The target is a bacterial Phage-Barnase-EndoU-ColicinE5/D-RelE like nuclease 3 domain-containing protein.

Target sequence: MAGYYDEILGIVEYPNHVIKGYEGALIALGKAEKERFIAVVYKEINGDDGFIITAYFTSKVKLEREVILWQRQE

Starting nanobody, numbered sequentially: QVQLQESGGGLVQPGGSLRLSCAASGFTISTYNLRWYRQAPGEEREFVAFIMRFFGGTNYADSVKGRFTISRDNGKNTLYLQMNSLKPEDTAVYFCVASTFTSGSSWGQGTQVTVSS

Computed backbone of the complex, before any changes:
């Protein structure tokens, strides 16, 4: 994900979807080319505390099989 | 540009109610953590209420629990503070604040609430 810092930050701020991750983590999904997502795994404890754990491209997310906590209204 | 504008302040008698509004522009309100703060003359700003981005968990200062309710209307892109059973001690300028852990805080200009006989 080198060279994607601004894109990762943009996804955490305004994702297409937020889904439940493991052990209290959240996954912000941003749409990418070729029907992939950029997945940003993060934790947010309160409004000012949080951190990004990892980010990666994936085509393996099946939204109908995920716990969707929030999604963009279009 | 994250912009916030409070309204709904005014003069009210003790025991009365007011609803403050905070209209948001330049961002989608449900994607930001939102707070109300207040500041009385000569005092530090004081936390009042919080609603977490996305799924909306809430938290309140002890001094307002049971009397104030924070809420948002995502369709109107607006944050609210319903204030019931107002006391003279609630007199302050009320500010709405938006933030995420990856961005700094953006503050509104404030709306005056005065609770007096």

All structures and effects here come from a structural model and, though plausible, remain untested predictions.

## Step 1: R53F + S103N

Binder Arg53, in CDR2, forms a salt bridge with target Glu44 and a hydrogen bond to the Val12 backbone; Ser103 grazes target Glu13. The predicted effect is strongly negative, with no reliable pose. Phenylalanine can make neither of arginine's bonds, a likely cause.

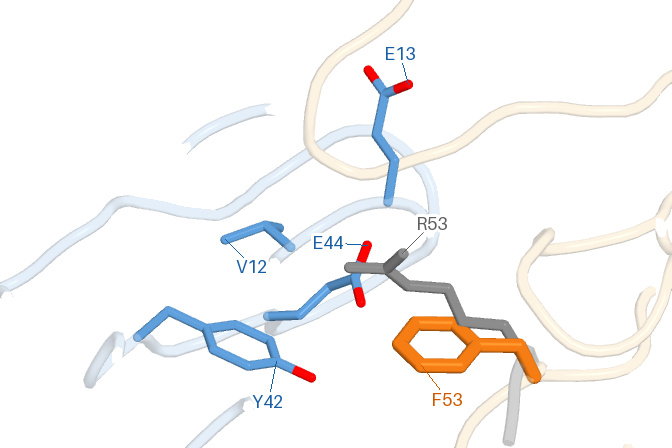
R53F overlaid on the earlier pose near target Val12, Glu13 and Glu44, with the old side chain gray, the new orange and target residues blue. Throughout, dashed lines are the polar contacts of just the one model drawn; the text counts only contacts that most of the models share.

## Step 2: F54L + G57A

In CDR2, Phe54 rests against target Pro15, Val18 and Trp70, while Gly57 makes no lasting contact. This variant is a much poorer predicted binder and cannot be placed confidently. Leucine may underfill the hydrophobic patch, or alanine may strain the loop.

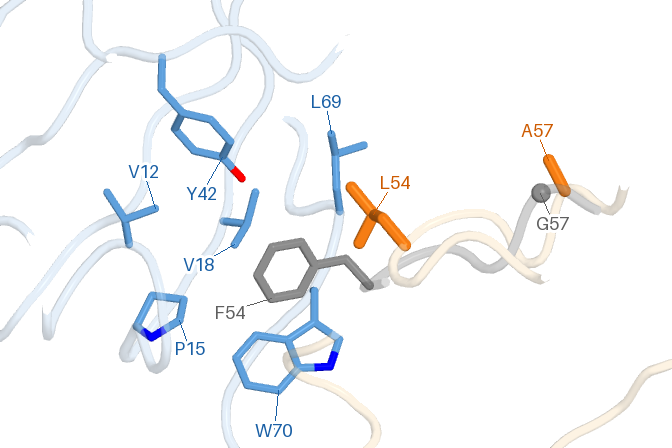
F54L + G57A overlaid on the earlier pose near target Pro15, Val18 and Trp70.

## Step 3: R53H + T102S

Arg53 bonds to target Val12 and Glu44; Thr102, in CDR3, touches target Leu9 and hydrogen-bonds to Glu13. The pair is expected to hurt badly, and the pose is uncertain. Histidine lacks arginine's reach and dependable charge, though losing threonine's methyl may also matter.

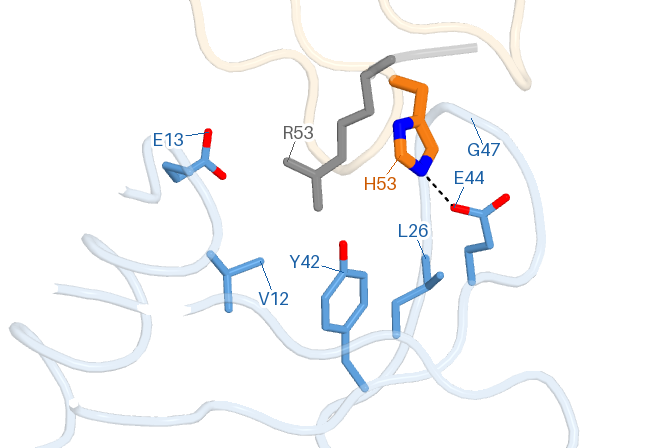
R53H near target Val12, Glu13 and Glu44.

## Step 4: S99W + T100S

Both CDR3 residues only skim the target, Ser99 at Gly47 and Asp48, Thr100 at Glu13, Glu44 and Gly47. The predicted effect is positive, making this the running best. Trp99 covers target Glu44, Asp48, Asp49 and Gly50 and hydrogen-bonds to the Asp48 backbone, while Ser100 bonds to Glu13. The added burial and bonds probably outweigh contacts lost elsewhere with target Gly47 and Trp70.

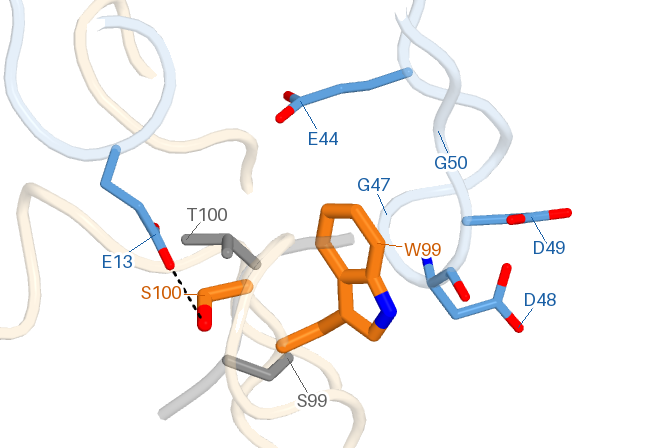
S99W + T100S near target Glu13, Glu44 and Asp48.

## Step 5: F55L + W99G

Phe55, in CDR2, lies against target Leu26 and Leu69, and Trp99 covers Glu44 and Asp48 through Gly50. The result is a far poorer predicted binder. Leu55 keeps only target Leu69, and Gly99 merely brushes Gly47. Removing the indole, which strips away the most contact, is the likelier cause.

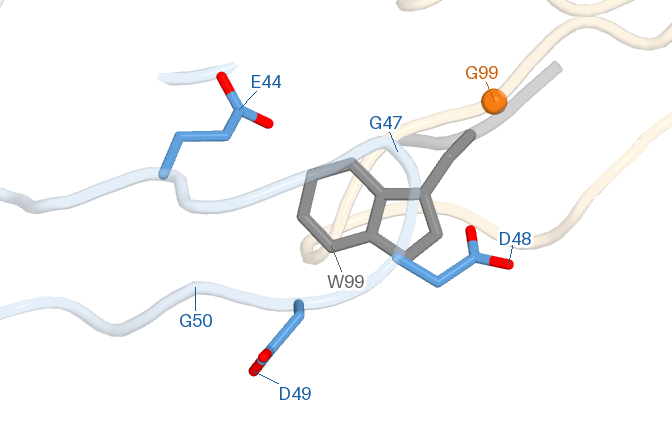
W99G near target Glu44, Asp48, Asp49 and Gly50.

## Step 6: N33T + F50H

Asn33, in CDR1, hydrogen-bonds to target Glu44 and touches Gly47; Phe50 meets target Asn46. These replacements are expected to hurt considerably. Thr33 keeps the Gly47 contact and His50 the Asn46 contact, but the bond to Glu44 disappears, as does Arg53's bond to the target Glu13 backbone. Threonine may be too short to reach the carboxylate.

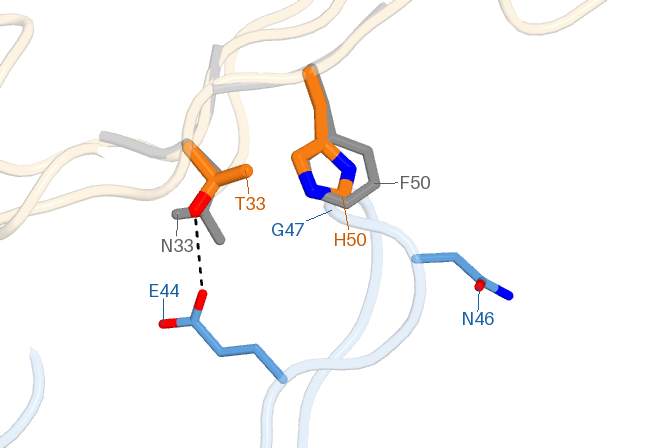
N33T + F50H near target Glu44, Asn46 and Gly47.

## Step 7: F54L + W99S

Phe54 sits on target Pro15, Val18 and Trp70, and Trp99 on the surface around Asp48. The predicted effect is sharply negative, with no dependable pose. Shrinking two aromatics at once probably removes too much buried surface.

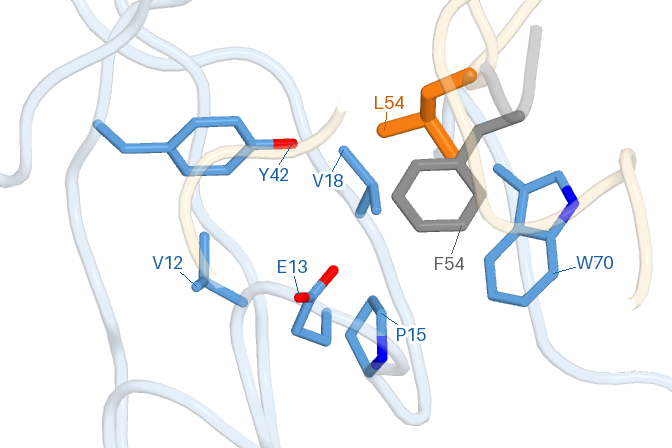
F54L overlaid on the earlier pose near target Pro15, Val18 and Trp70.

## Step 8: F50H + F101T

Phe50 touches target Asn46, while Phe101, in CDR3, nestles among target Val12, Tyr42, Glu44, Gly50 and Phe51. This is a much poorer predicted binder, with no convincing pose. Threonine would leave that pocket largely empty, but His50, shared with step 6, may contribute.

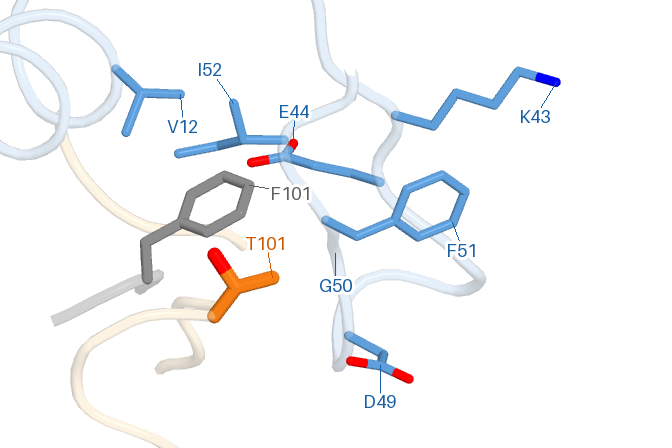
F101T overlaid on the earlier pose near target Val12, Glu44 and Phe51.

## Step 9: T31V + F55Y

Thr31, in CDR1, contacts target Tyr14, and Phe55 contacts target Leu26 and Leu69. The pair is expected to help and becomes the running best. Val31 stays on Tyr14 and Tyr55 keeps only Leu69, so the contacts do not explain the gain. Tyrosine's hydroxyl may suit a partly exposed position.

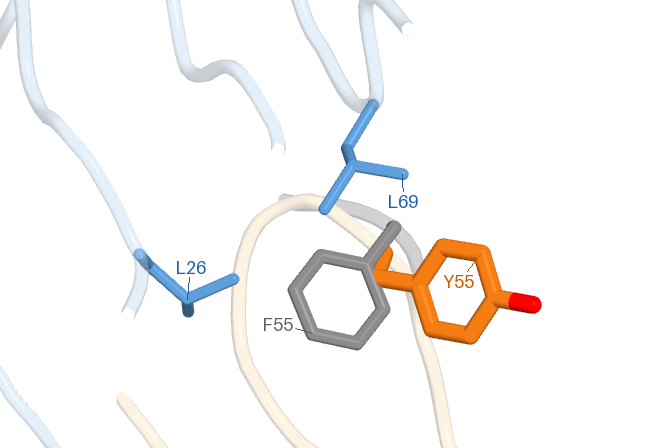
F55Y near target Leu26 and Leu69.

## Step 10: R35Y + S100K

Binder Arg35 forms a salt bridge with target Asp48, and Ser100 now just grazes target Glu13. A large negative effect is predicted, and the model settles on no pose. Tyrosine cannot pair charges with Asp48, and lysine may crowd CDR3.

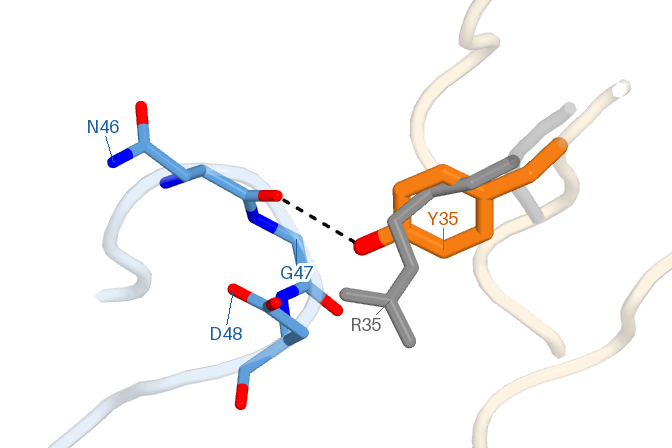
R35Y near target Asn46, Gly47 and Asp48.

## Step 11: Y32R + F101M

Tyr32, in CDR1, hydrogen-bonds to target Glu13, and Phe101 occupies the pocket by target Val12 and Tyr42. The replacements are expected to hurt greatly. The pose shifts, and Arg32 finds no steady partner despite its charge. Met101 touches target Val12, Gly50, Phe51 and Ile52 but misses Tyr42 and Glu44, suggesting that a flexible chain substitutes poorly for a ring.

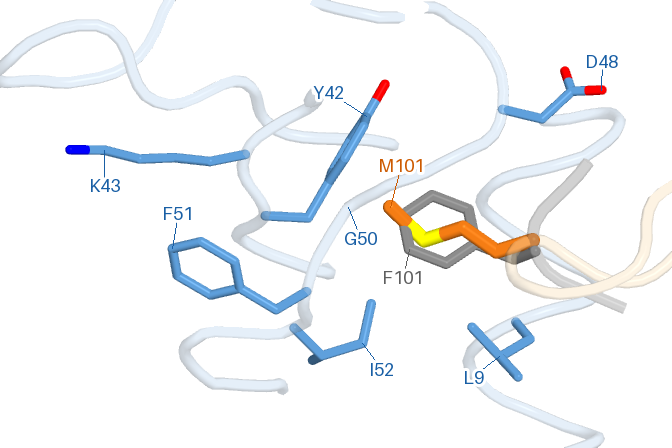
F101M near target Tyr42, Gly50, Phe51 and Ile52.

## Step 12: R35Q + S100R

Arg35 pairs with target Asp48, while Ser100 lightly touches target Glu13. The variant is a poorer predicted binder. Gln35 hydrogen-bonds to the target Gly47 backbone, Arg100 forms a salt bridge with Glu13, and binder Tyr37 bonds to Asp48. These gains apparently fail to make up for the lost charge pair at Asp48.

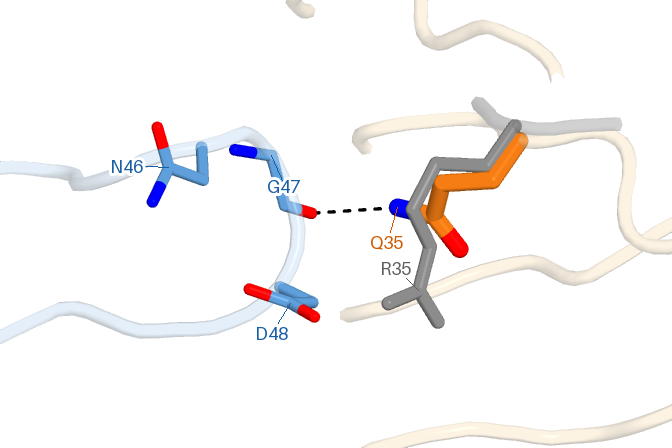
R35Q near target Asn46, Gly47 and Asp48.

## Step 13: Y55N + W99H

Tyr55 leans on target Leu69, and Trp99 spans Glu44 and Asp48 through Gly50. Here the predicted effect is negative. Asn55 loses steady contact, while His99 keeps the backbone bond and packing at target Asp48 alone. Both smaller side chains cover less surface, which probably explains the decline.

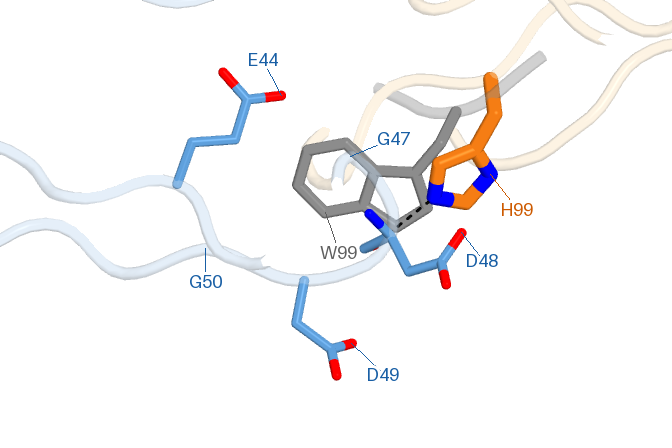
W99H near target Glu44, Asp48, Asp49 and Gly50.

## Step 14: R35K + F101W

Arg35 holds target Asp48, and Phe101 contacts target Val12, Tyr42, Glu44, Gly50 and Phe51. This better predicted binder becomes the running best. Lys35 preserves the salt bridge and adds a bond to the target Asn46 backbone. Trp101 retains the pocket contacts, reaches target Ile52, and hydrogen-bonds to Glu44 and, through its backbone, to Glu13. An indole offers both bulk and a hydrogen-bond donor, which plausibly suits this acid-edged pocket, though either replacement could be responsible.

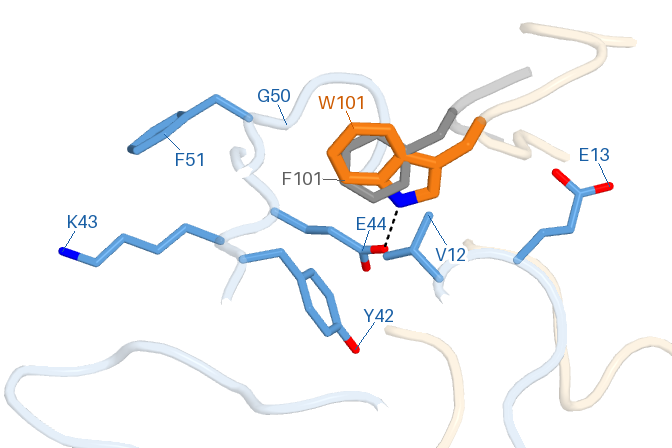
F101W near target Val12, Glu13, Tyr42 and Glu44.

## Step 15: S30N + N33H

In CDR1, Ser30 skims target Trp70, while Asn33 bonds to Glu44 and touches Gly47. The change is expected to hurt. Asn30 has no lasting contact, but His33 keeps both interactions. Its bulk may disturb its neighbors, since binder Met52 loses target Glu44 and Phe50 moves from Asn46 to Gly47.

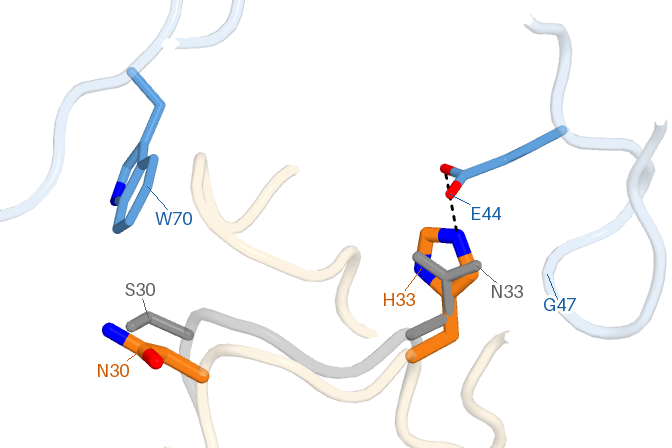
S30N + N33H near target Glu44, Gly47 and Trp70.

## Step 16: V31T + F54L

Val31 touches target Tyr14 and Trp70, and Phe54 covers Pro15, Val18 and Trp70. The prediction is for a poorer binder. Thr31 gives up target Trp70, and Leu54 no longer reaches Val18, consistent with leucine underfilling this patch.

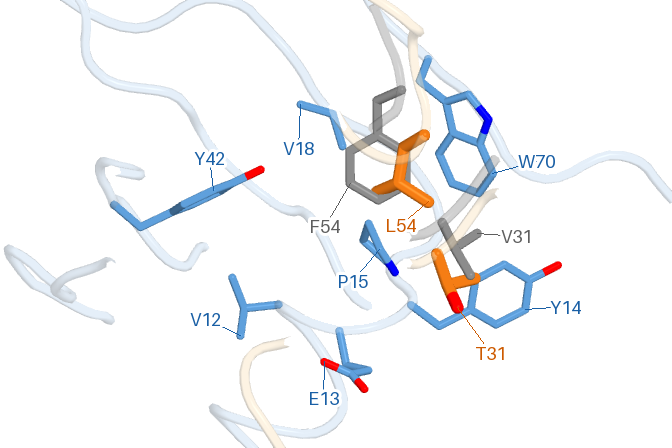
V31T + F54L near target Tyr14, Pro15, Val18 and Trp70.

## Step 17: V31T + G57S

Val31 contacts target Tyr14 and Trp70, while Gly57 has no regular partner. The predicted effect is about neutral, and the running best stands. Thr31 again keeps only Tyr14, and Ser57 makes no steady contact. This tolerance points to F54L as the likely cause of the loss in step 16.

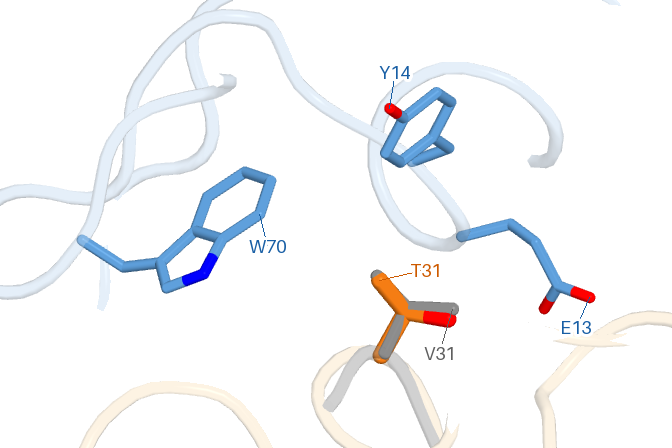
V31T near target Glu13, Tyr14 and Trp70.

## What the predictions favor

The overall best design, from step 14, carries T31V + R35K + F55Y + S99W + T100S + F101W. It is a far better predicted binder than the start, with a moderately confident interface.

Final sequence: QVQLQESGGGLVQPGGSLRLSCAASGFTISVYNLKWYRQAPGEEREFVAFIMRFYGGTNYADSVKGRFTISRDNGKNTLYLQMNSLKPEDTAVYFCVAWSWTSGSSWGQGTQVTVSS

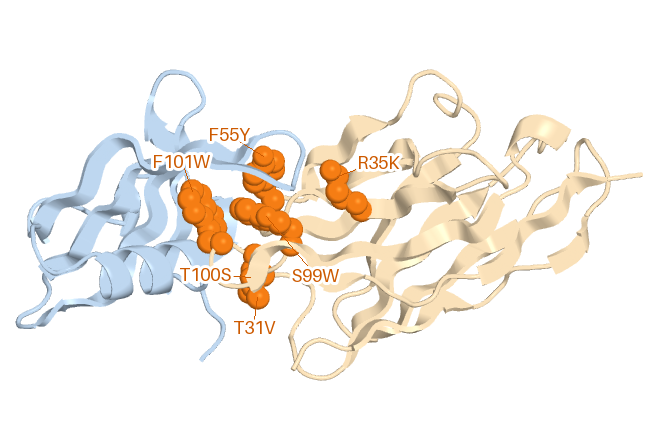
The final complex, with the target pale blue, the binder pale orange and side chains that differ from the start as orange spheres.

Because replacements came in pairs, individual preferences are inferences. The predictions favor large aromatics on the binder: tryptophan at 101 for the pocket around target Val12, Tyr42 and Phe51; tryptophan at 99 over Asp48 and Asp49; phenylalanine at 54 against Pro15, Val18 and Trp70; and tyrosine at 55 beside Leu69.

They also favor well-placed partners for the target's acids: binder Arg53 and Asn33 for Glu44, lysine or arginine at 35 for Asp48, and small hydroxyl-bearing residues at 100 and 102 for Glu13. Binder position 31 appears to accept valine or threonine, and 57 glycine or serine.

The changes to avoid are shrinking the aromatics, removing the charge at 35 or 53, and replacing Asn33. Extra positive charge at 32 or 100 brings no predicted gain in the pairs tried, despite the target's acidic surface.